User: The target is the molybdopterin synthase sulfur carrier subunit from Tenacibaculum: MKIQLLAFGVASEILSSSSELLFDNTISVAQLKQHLVTEFPKMSKISSFAIAINEEYANDEQQIQNNDVVAIIPPVSGG

The starting nanobody, numbered sequentially along its chain, is: QVQLVESGGGLVQAGGSLRLSCAASGRFSSSYAMGWFRQAPGKEREFVAAISGSGGTPYYADSVKGRFTISRDNAKNTVYLQMNSLKPEDTAVYYCAADGRPGFIITRPELWDYWGQGTQVTVSS

Predicted structure:
Amino acid sequence: MKIQLLAFGVASEILSSSSELLFDNTISVAQLKQHLVTEFPKMSKISSFAIAINEEYANDEQQIQNNDVVAIIPPVSGG
Amino acid sequence: QVQLVESGGGLVQAGGSLRLSCAASGRFSSSYAMGWFRQAPGKEREFVAAISGSGGTPYYADSVKGRFTISRDNAKNTVYLQMNSLKPEDTAVYYCAADGRPGFIITRPELWDYWGQGTQVTVSS
Repeated sequence: MKIQLLAFGVASEILSSSSELLFDNTISVAQLKQHLVTEFPKMSKISSFAIAINEEYANDEQQIQNNDVVAIIPPVSGG
Repeated sequence: QVQLVESGGGLVQAGGSLRLSCAASGRFSSSYAMGWFRQAPGKEREFVAAISGSGGTPYYADSVKGRFTISRDNAKNTVYLQMNSLKPEDTAVYYCAADGRPGFIITRPELWDYWGQGTQVTVSS
């Protein structure tokens, strides 16, 4: 499975604004979040970031499909 | 402390084939992903192909898909890149790389842990 990862705000400082990620199998949004925190520990400092798949917000149970564009959207509370 | 040594580069006519090898030594594990990147003169190093350590799943850049095949022999700690139907635009220094991160492969070259010295592939028209 290949996905394009887009990162915004503080997440882009950690992950780069655009990356290509390769996985052996399909994964859920929750699994992606865990992989990102494991490989980039600074992601744990972002208290809650949202995931969008193909420009639509996704929940943790949603499966990520091959060729999806996945966006990491950090919270924007009070600036 | 992982050492990677490439071999098999050279000069070949367009339409020809080459097979690159990369032998890993040191504190290498078969769980490491291995891959090939290339750098043409005046260009940035770009992803070519990778193979996961867990399932041996191959991945390819769109520009080489269908022409190149990556494989690995875990008993020999060696990864191979079979390059068929070579084009002049495939001319580059090819670098072997290894990444010990579990879970996924990222195609950004700056995030890979270990690198070989590179081997030149030149495809004449």

Reply: Every structure and binding effect discussed here is computed rather than measured.

User: What do the binder changes p.Gly100Lys and p.Pro102Lys do in the first round?

Reply: Predicted affinity is about the same, so the starting design remains the parent, the one later changes build on. Neither original CDR3 residue has a steady contact. Lys102 gains a backbone hydrogen bond to target Glu39, and binder Phe104 reaches target Phe40. However, binder Arg101 loses its salt bridge to Glu39, and Arg108 its hydrogen bond to target Leu15, so gains and losses may cancel.

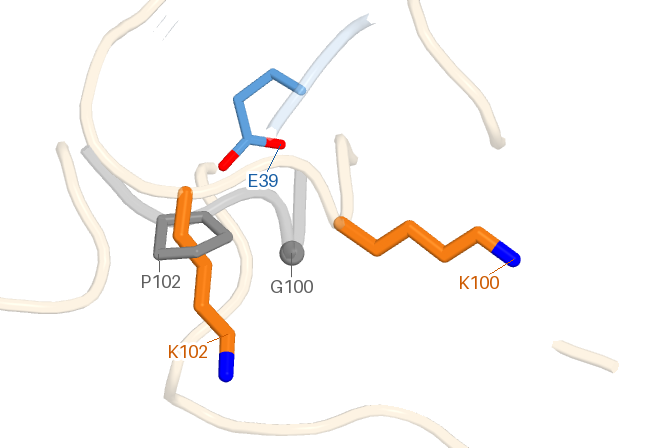
The changes p.Gly100Lys and p.Pro102Lys near target Glu39, with old side chains gray, new ones orange and target residues blue. These views use one predicted model apiece and draw its polar contacts as dashes; the text goes by what most predictions agree on, which may be fewer bonds.

User: What about p.Gly103Thr with p.Phe104Asn?

Reply: They are predicted to weaken binding greatly. In the parent's CDR3, Phe104 nestles against target Leu21, Phe23, His35 and Glu39, while Gly103 grazes that patch. The variant cannot be placed reliably, but small, polar asparagine probably covers this partly hydrophobic surface poorly, and threonine may crowd it.

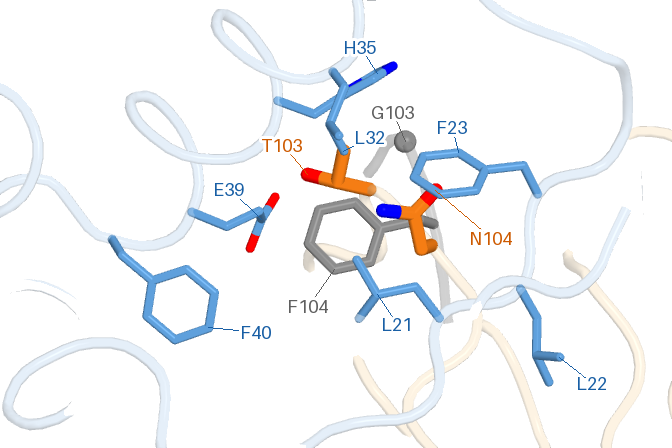
The changes p.Gly103Thr and p.Phe104Asn, overlaid on the parent's pose near target Leu21, Phe23 and His35.

User: And p.Phe104Ile with p.Ile106Val?

Reply: Predicted affinity is much lower. Binder Ile106 normally lies against target Leu21 and Phe40, extending the patch that Phe104 covers. No dependable pose emerges, but both replacements are smaller, suggesting that hydrophobicity without enough bulk is insufficient.

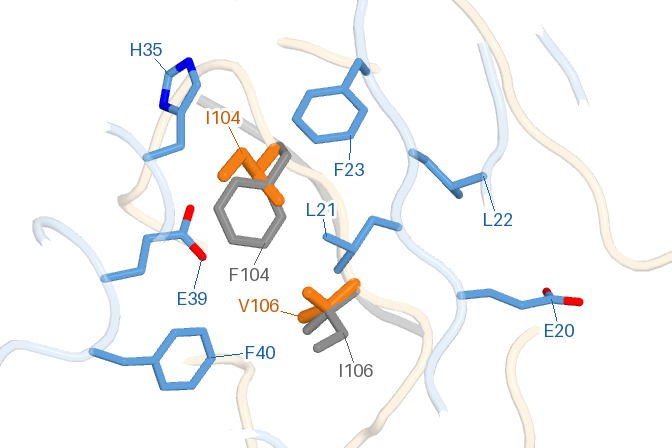
The changes p.Phe104Ile and p.Ile106Val beside target Leu21, Phe23 and Phe40.

User: How do p.Ser54Tyr and p.Pro102Val fare?

Reply: The modelled interaction gets weaker. Ser54 in the parent's CDR2 hydrogen-bonds to target Asp24, whereas Pro102 has no stable partner. The new geometry is uncertain: tyrosine may be too long for that bond, or losing proline may loosen CDR3.

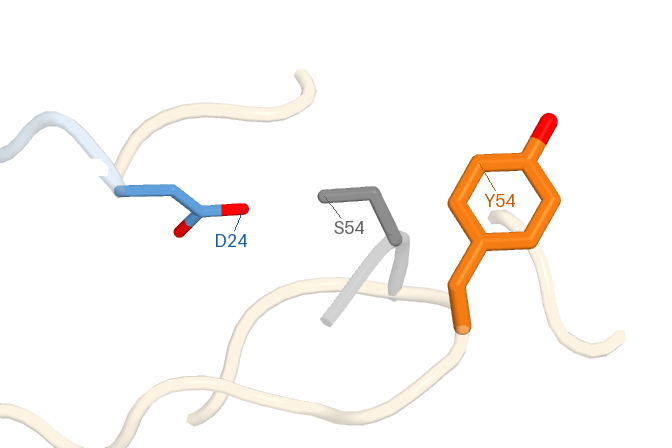
The change p.Ser54Tyr, overlaid on the parent's pose near target Asp24.

User: What follows from p.Ile105Leu and p.Arg108Thr?

Reply: This pair is predicted to diminish binding. Binder Ile105 meets target Leu22 through both packing and a backbone-to-backbone hydrogen bond, while Arg108 touches target Ser19 and bonds to the Leu15 backbone. The new contacts are unresolved, but leucine may favor an extended backbone less, and threonine lacks arginine's reach.

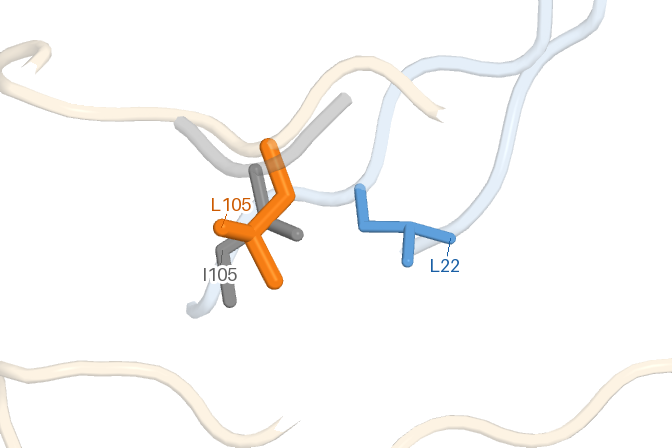
The change p.Ile105Leu beside target Leu22.

User: What about p.Ser52Lys with p.Gly103Val?

Reply: The modelled interface deteriorates. Binder Ser52 is another CDR2 hydrogen-bond partner of target Asp24. Without a trustworthy pose, the cause is conjecture: lysine may overshoot despite its complementary charge, or valine may crowd target Phe23 and His35.

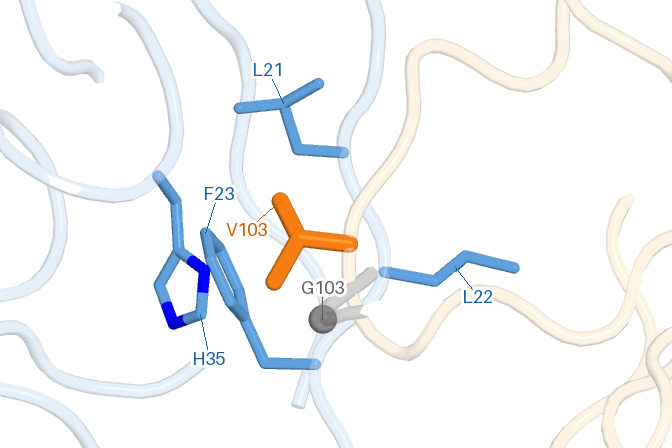
The change p.Gly103Val near target Phe23 and His35.

User: And p.Ser52Asp with p.Ile106Val?

Reply: Binding is predicted to weaken sharply. The variant's placement is unclear, but aspartate would turn a hydrogen-bond donor into a like charge beside target Asp24, and valine could thin the packing against target Leu21 and Phe40.

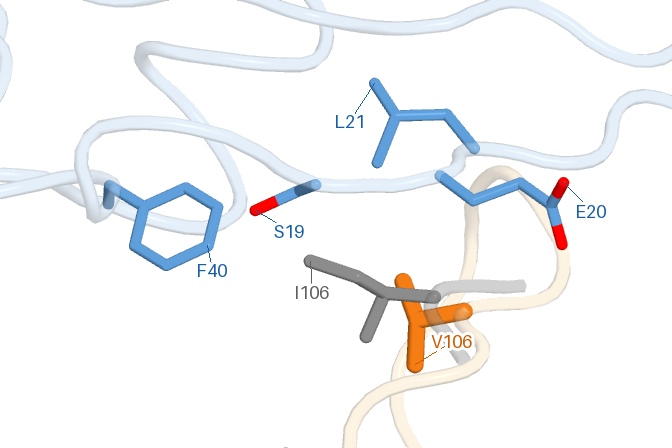
The change p.Ile106Val, overlaid on the parent's pose near target Leu21 and Phe40.

User: How do p.Pro102Lys and p.Leu111Gln fare?

Reply: They are predicted to strengthen binding greatly, and this variant becomes the parent. In CDR3, Lys102 now rests against target Glu39, and Gln111 keeps leucine's contact with target Phe40. Binder Thr107 also gains a hydrogen bond to target Glu20. Lysine plausibly suits the acidic surroundings, and glutamine may tolerate partial exposure better than leucine. Lys102 brings no net gain in the first round's pairing, which hints at a role for Gln111, but neither change is isolated.

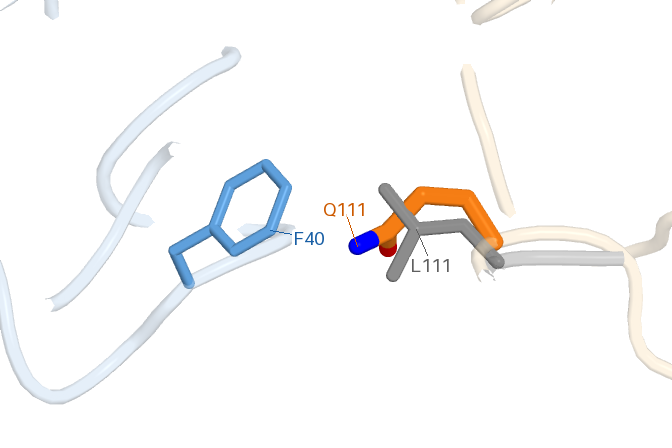
The change p.Leu111Gln beside target Phe40.

User: What do p.Tyr59Arg and p.Gly103Ser do?

Reply: Predicted affinity is lower than the new parent's. Tyr59 in CDR2 leans on target Leu22 and hydrogen-bonds to Asp24 and the backbone of Phe23 and Asp24. Arg59 keeps the Leu22 and Phe23 contacts and forms a salt bridge with Asp24, while Ser103 bonds to target His35 and Glu39. Yet binder Ser52 and Ser54 both lose their bonds to Asp24, which may outweigh the additions.

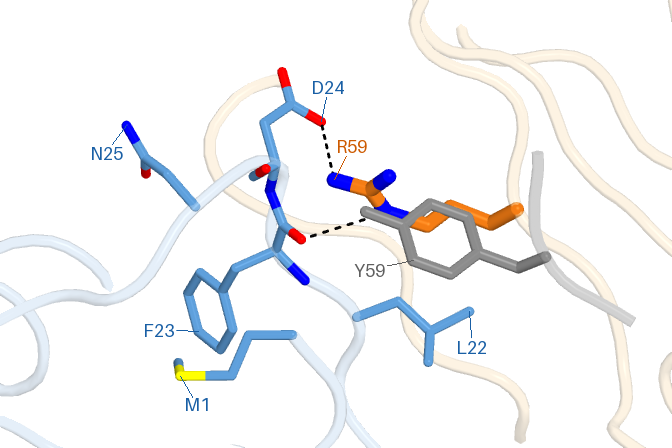
The change p.Tyr59Arg near target Leu22, Phe23 and Asp24.

User: What about p.Thr107Tyr with p.Arg108Lys?

Reply: The modelled interaction gets far weaker. Binder Thr107 pairs backbones with target Glu20, makes a further hydrogen bond to it, and fits against Glu20 and Leu22. Arg108 only brushes the target in this parent. Bulky tyrosine therefore seems the likelier cause, though no reliable pose confirms it.

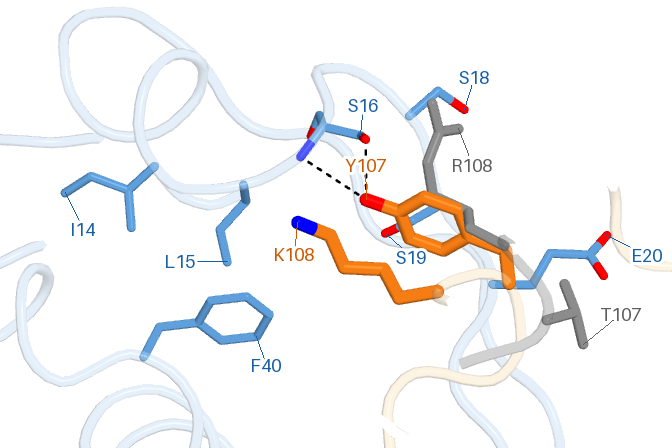
The changes p.Thr107Tyr and p.Arg108Lys near target Ser16, Ser19 and Glu20.

User: And p.Ser52Ala with p.Thr107Asp?

Reply: Predicted affinity is far lower. The resulting arrangement is uncertain, but alanine removes the hydroxyl that bonds to target Asp24, and aspartate probably repels target Glu20.

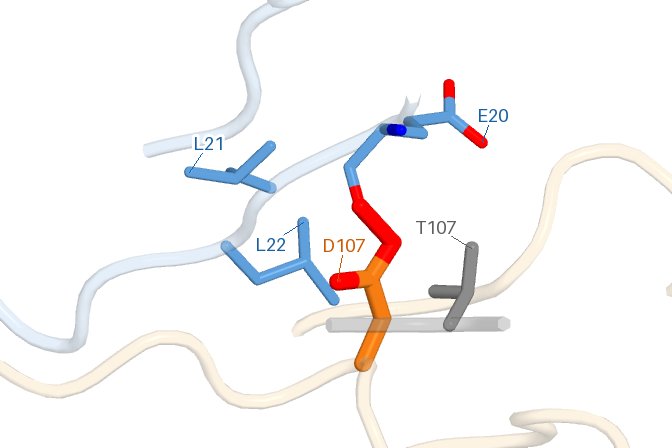
The change p.Thr107Asp beside target Glu20, Leu21 and Leu22.

User: What happens with p.Tyr59Lys and p.Arg108Gln?

Reply: Together they are predicted to diminish binding severely. The variant has no well-defined pose. Since binder Arg108 makes only glancing contact, losing the tyrosine's ring and hydroxyl along target Leu22 to Asp24 may matter more.

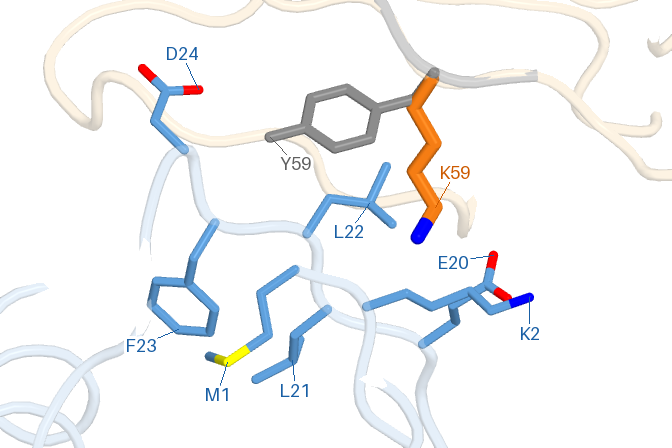
The change p.Tyr59Lys, overlaid on the parent's pose near target Leu22, Phe23 and Asp24.

User: What about p.Asp99Ser with p.Gly100Lys?

Reply: The modelled interface improves, making this the new parent. Neither CDR3 position holds a steady target contact before or after, so direct contacts do not explain the result. Neighboring Arg101 does gain packing against target Phe40. A shift in the loop, or more positive charge near an acidic site, could contribute.

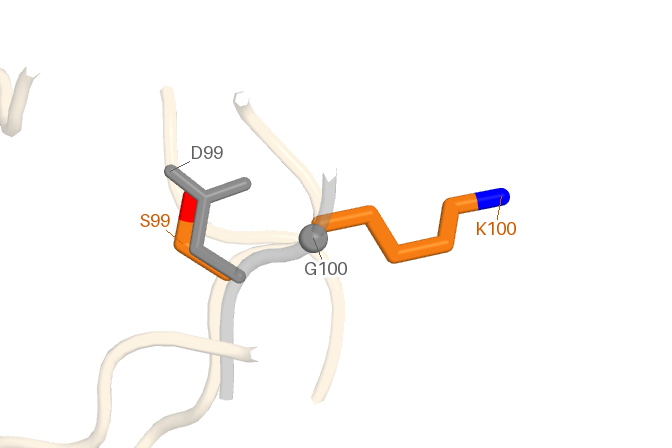
The changes p.Asp99Ser and p.Gly100Lys, with no target residue close enough to draw.

User: How do p.Phe104Tyr and p.Ile106Leu fare?

Reply: The modelled interface deteriorates badly. The parent's residues cover the patch around target Leu21, Phe23 and Phe40. Their replacements cannot be positioned with confidence, but an added hydroxyl or a shifted branch point may spoil a close fit.

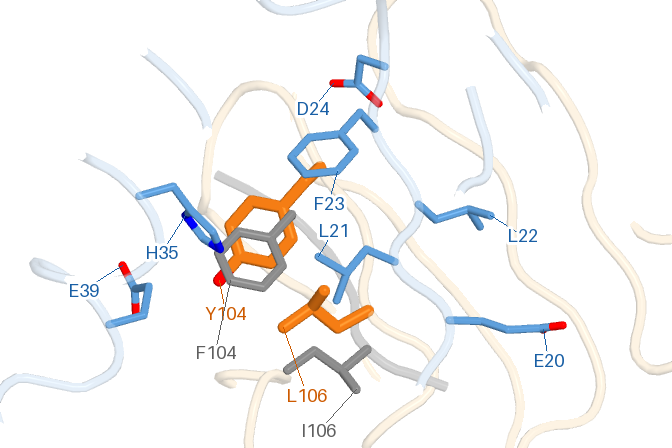
The changes p.Phe104Tyr and p.Ile106Leu near target Leu21, Phe23 and His35.

User: And p.Arg101Tyr with p.Lys102Asn?

Reply: These are predicted to weaken binding. Arg101's salt bridge to target Glu39 and its packing against Glu39 and Phe40 give way to a Tyr101 hydrogen bond with target Asp24. Asn102 bonds to target His35 and Glu39, which Lys102 merely skims in this parent. The neutral bonds apparently fail to repay the lost charge and packing.

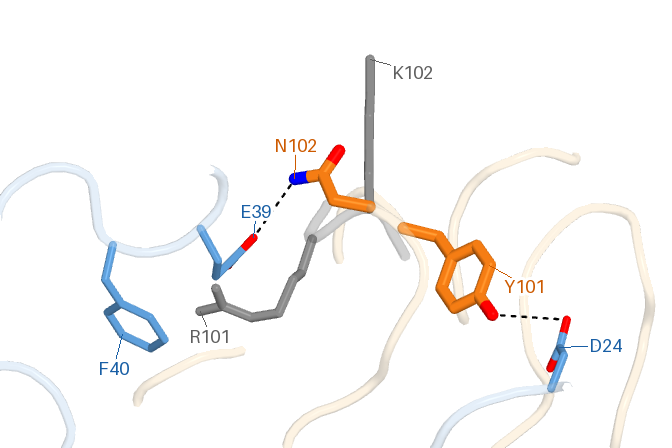
The changes p.Arg101Tyr and p.Lys102Asn near target Asp24, Glu39 and Phe40.

User: What do p.Thr57Ile and p.Phe104Tyr do?

Reply: Predicted affinity is much lower. Thr57 in the parent's CDR2 hydrogen-bonds to target Asp24, which isoleucine's side chain cannot do. The new pose is unresolved. Both rounds containing Tyr104 fare very poorly, suggesting its hydroxyl is unwelcome, though each includes another change.

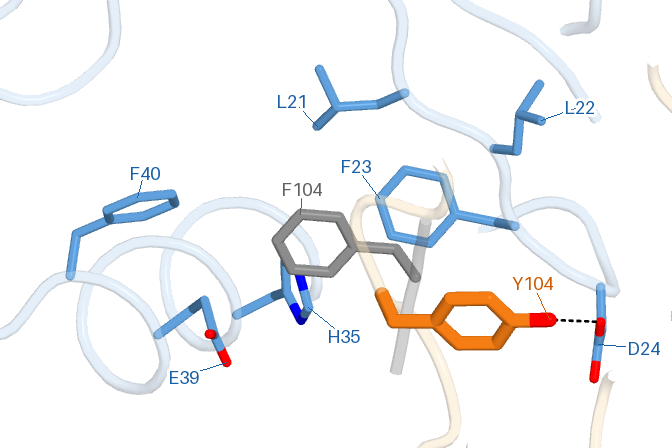
The change p.Phe104Tyr near target Leu21, Phe23, His35 and Glu39.

User: Which design comes out best, and what does this target want?

Reply: The best carries p.Asp99Ser, p.Gly100Lys, p.Pro102Lys and p.Leu111Gln, with a confidently modelled interface and far higher predicted affinity than the start: QVQLVESGGGLVQAGGSLRLSCAASGRFSSSYAMGWFRQAPGKEREFVAAISGSGGTPYYADSVKGRFTISRDNAKNTVYLQMNSLKPEDTAVYYCAASKRKGFIITRPEQWDYWGQGTQVTVSS

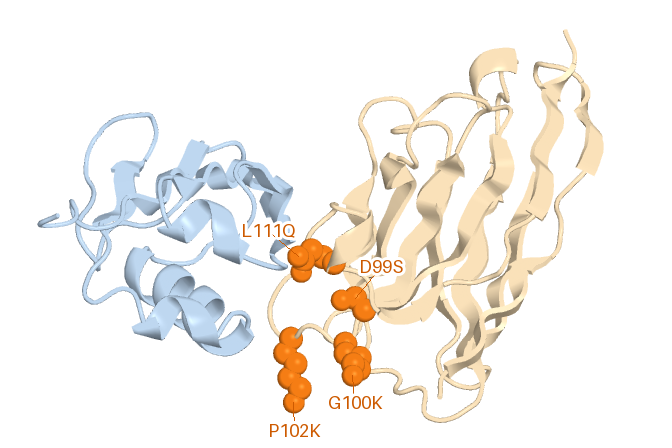
The final complex, with the target pale blue, the binder pale orange and side chains that differ from the start as orange spheres.

The predictions favor a closely fitted hydrophobic center, with binder Phe104 and Ile106 covering target Leu21, Phe23 and Phe40. Beside them, the beta-branched Ile105 and Thr107 pair with the target backbone at Leu22 and Glu20, and binder position 103 seems best left as glycine.

Around that center, they favor hydroxyls on binder Ser52, Ser54, Thr57 and Tyr59 facing target Asp24, and Arg101 facing target Glu39. The gains come from a more positive CDR3 stretch at positions 99 to 102, together with glutamine at 111.

Because the changes come in pairs, individual preferences are inferences. Still, the predictions argue against shrinking or reshaping the hydrophobic center, placing acids beside target Glu20 or Asp24, and trading the CDR2 hydroxyls for long charged side chains.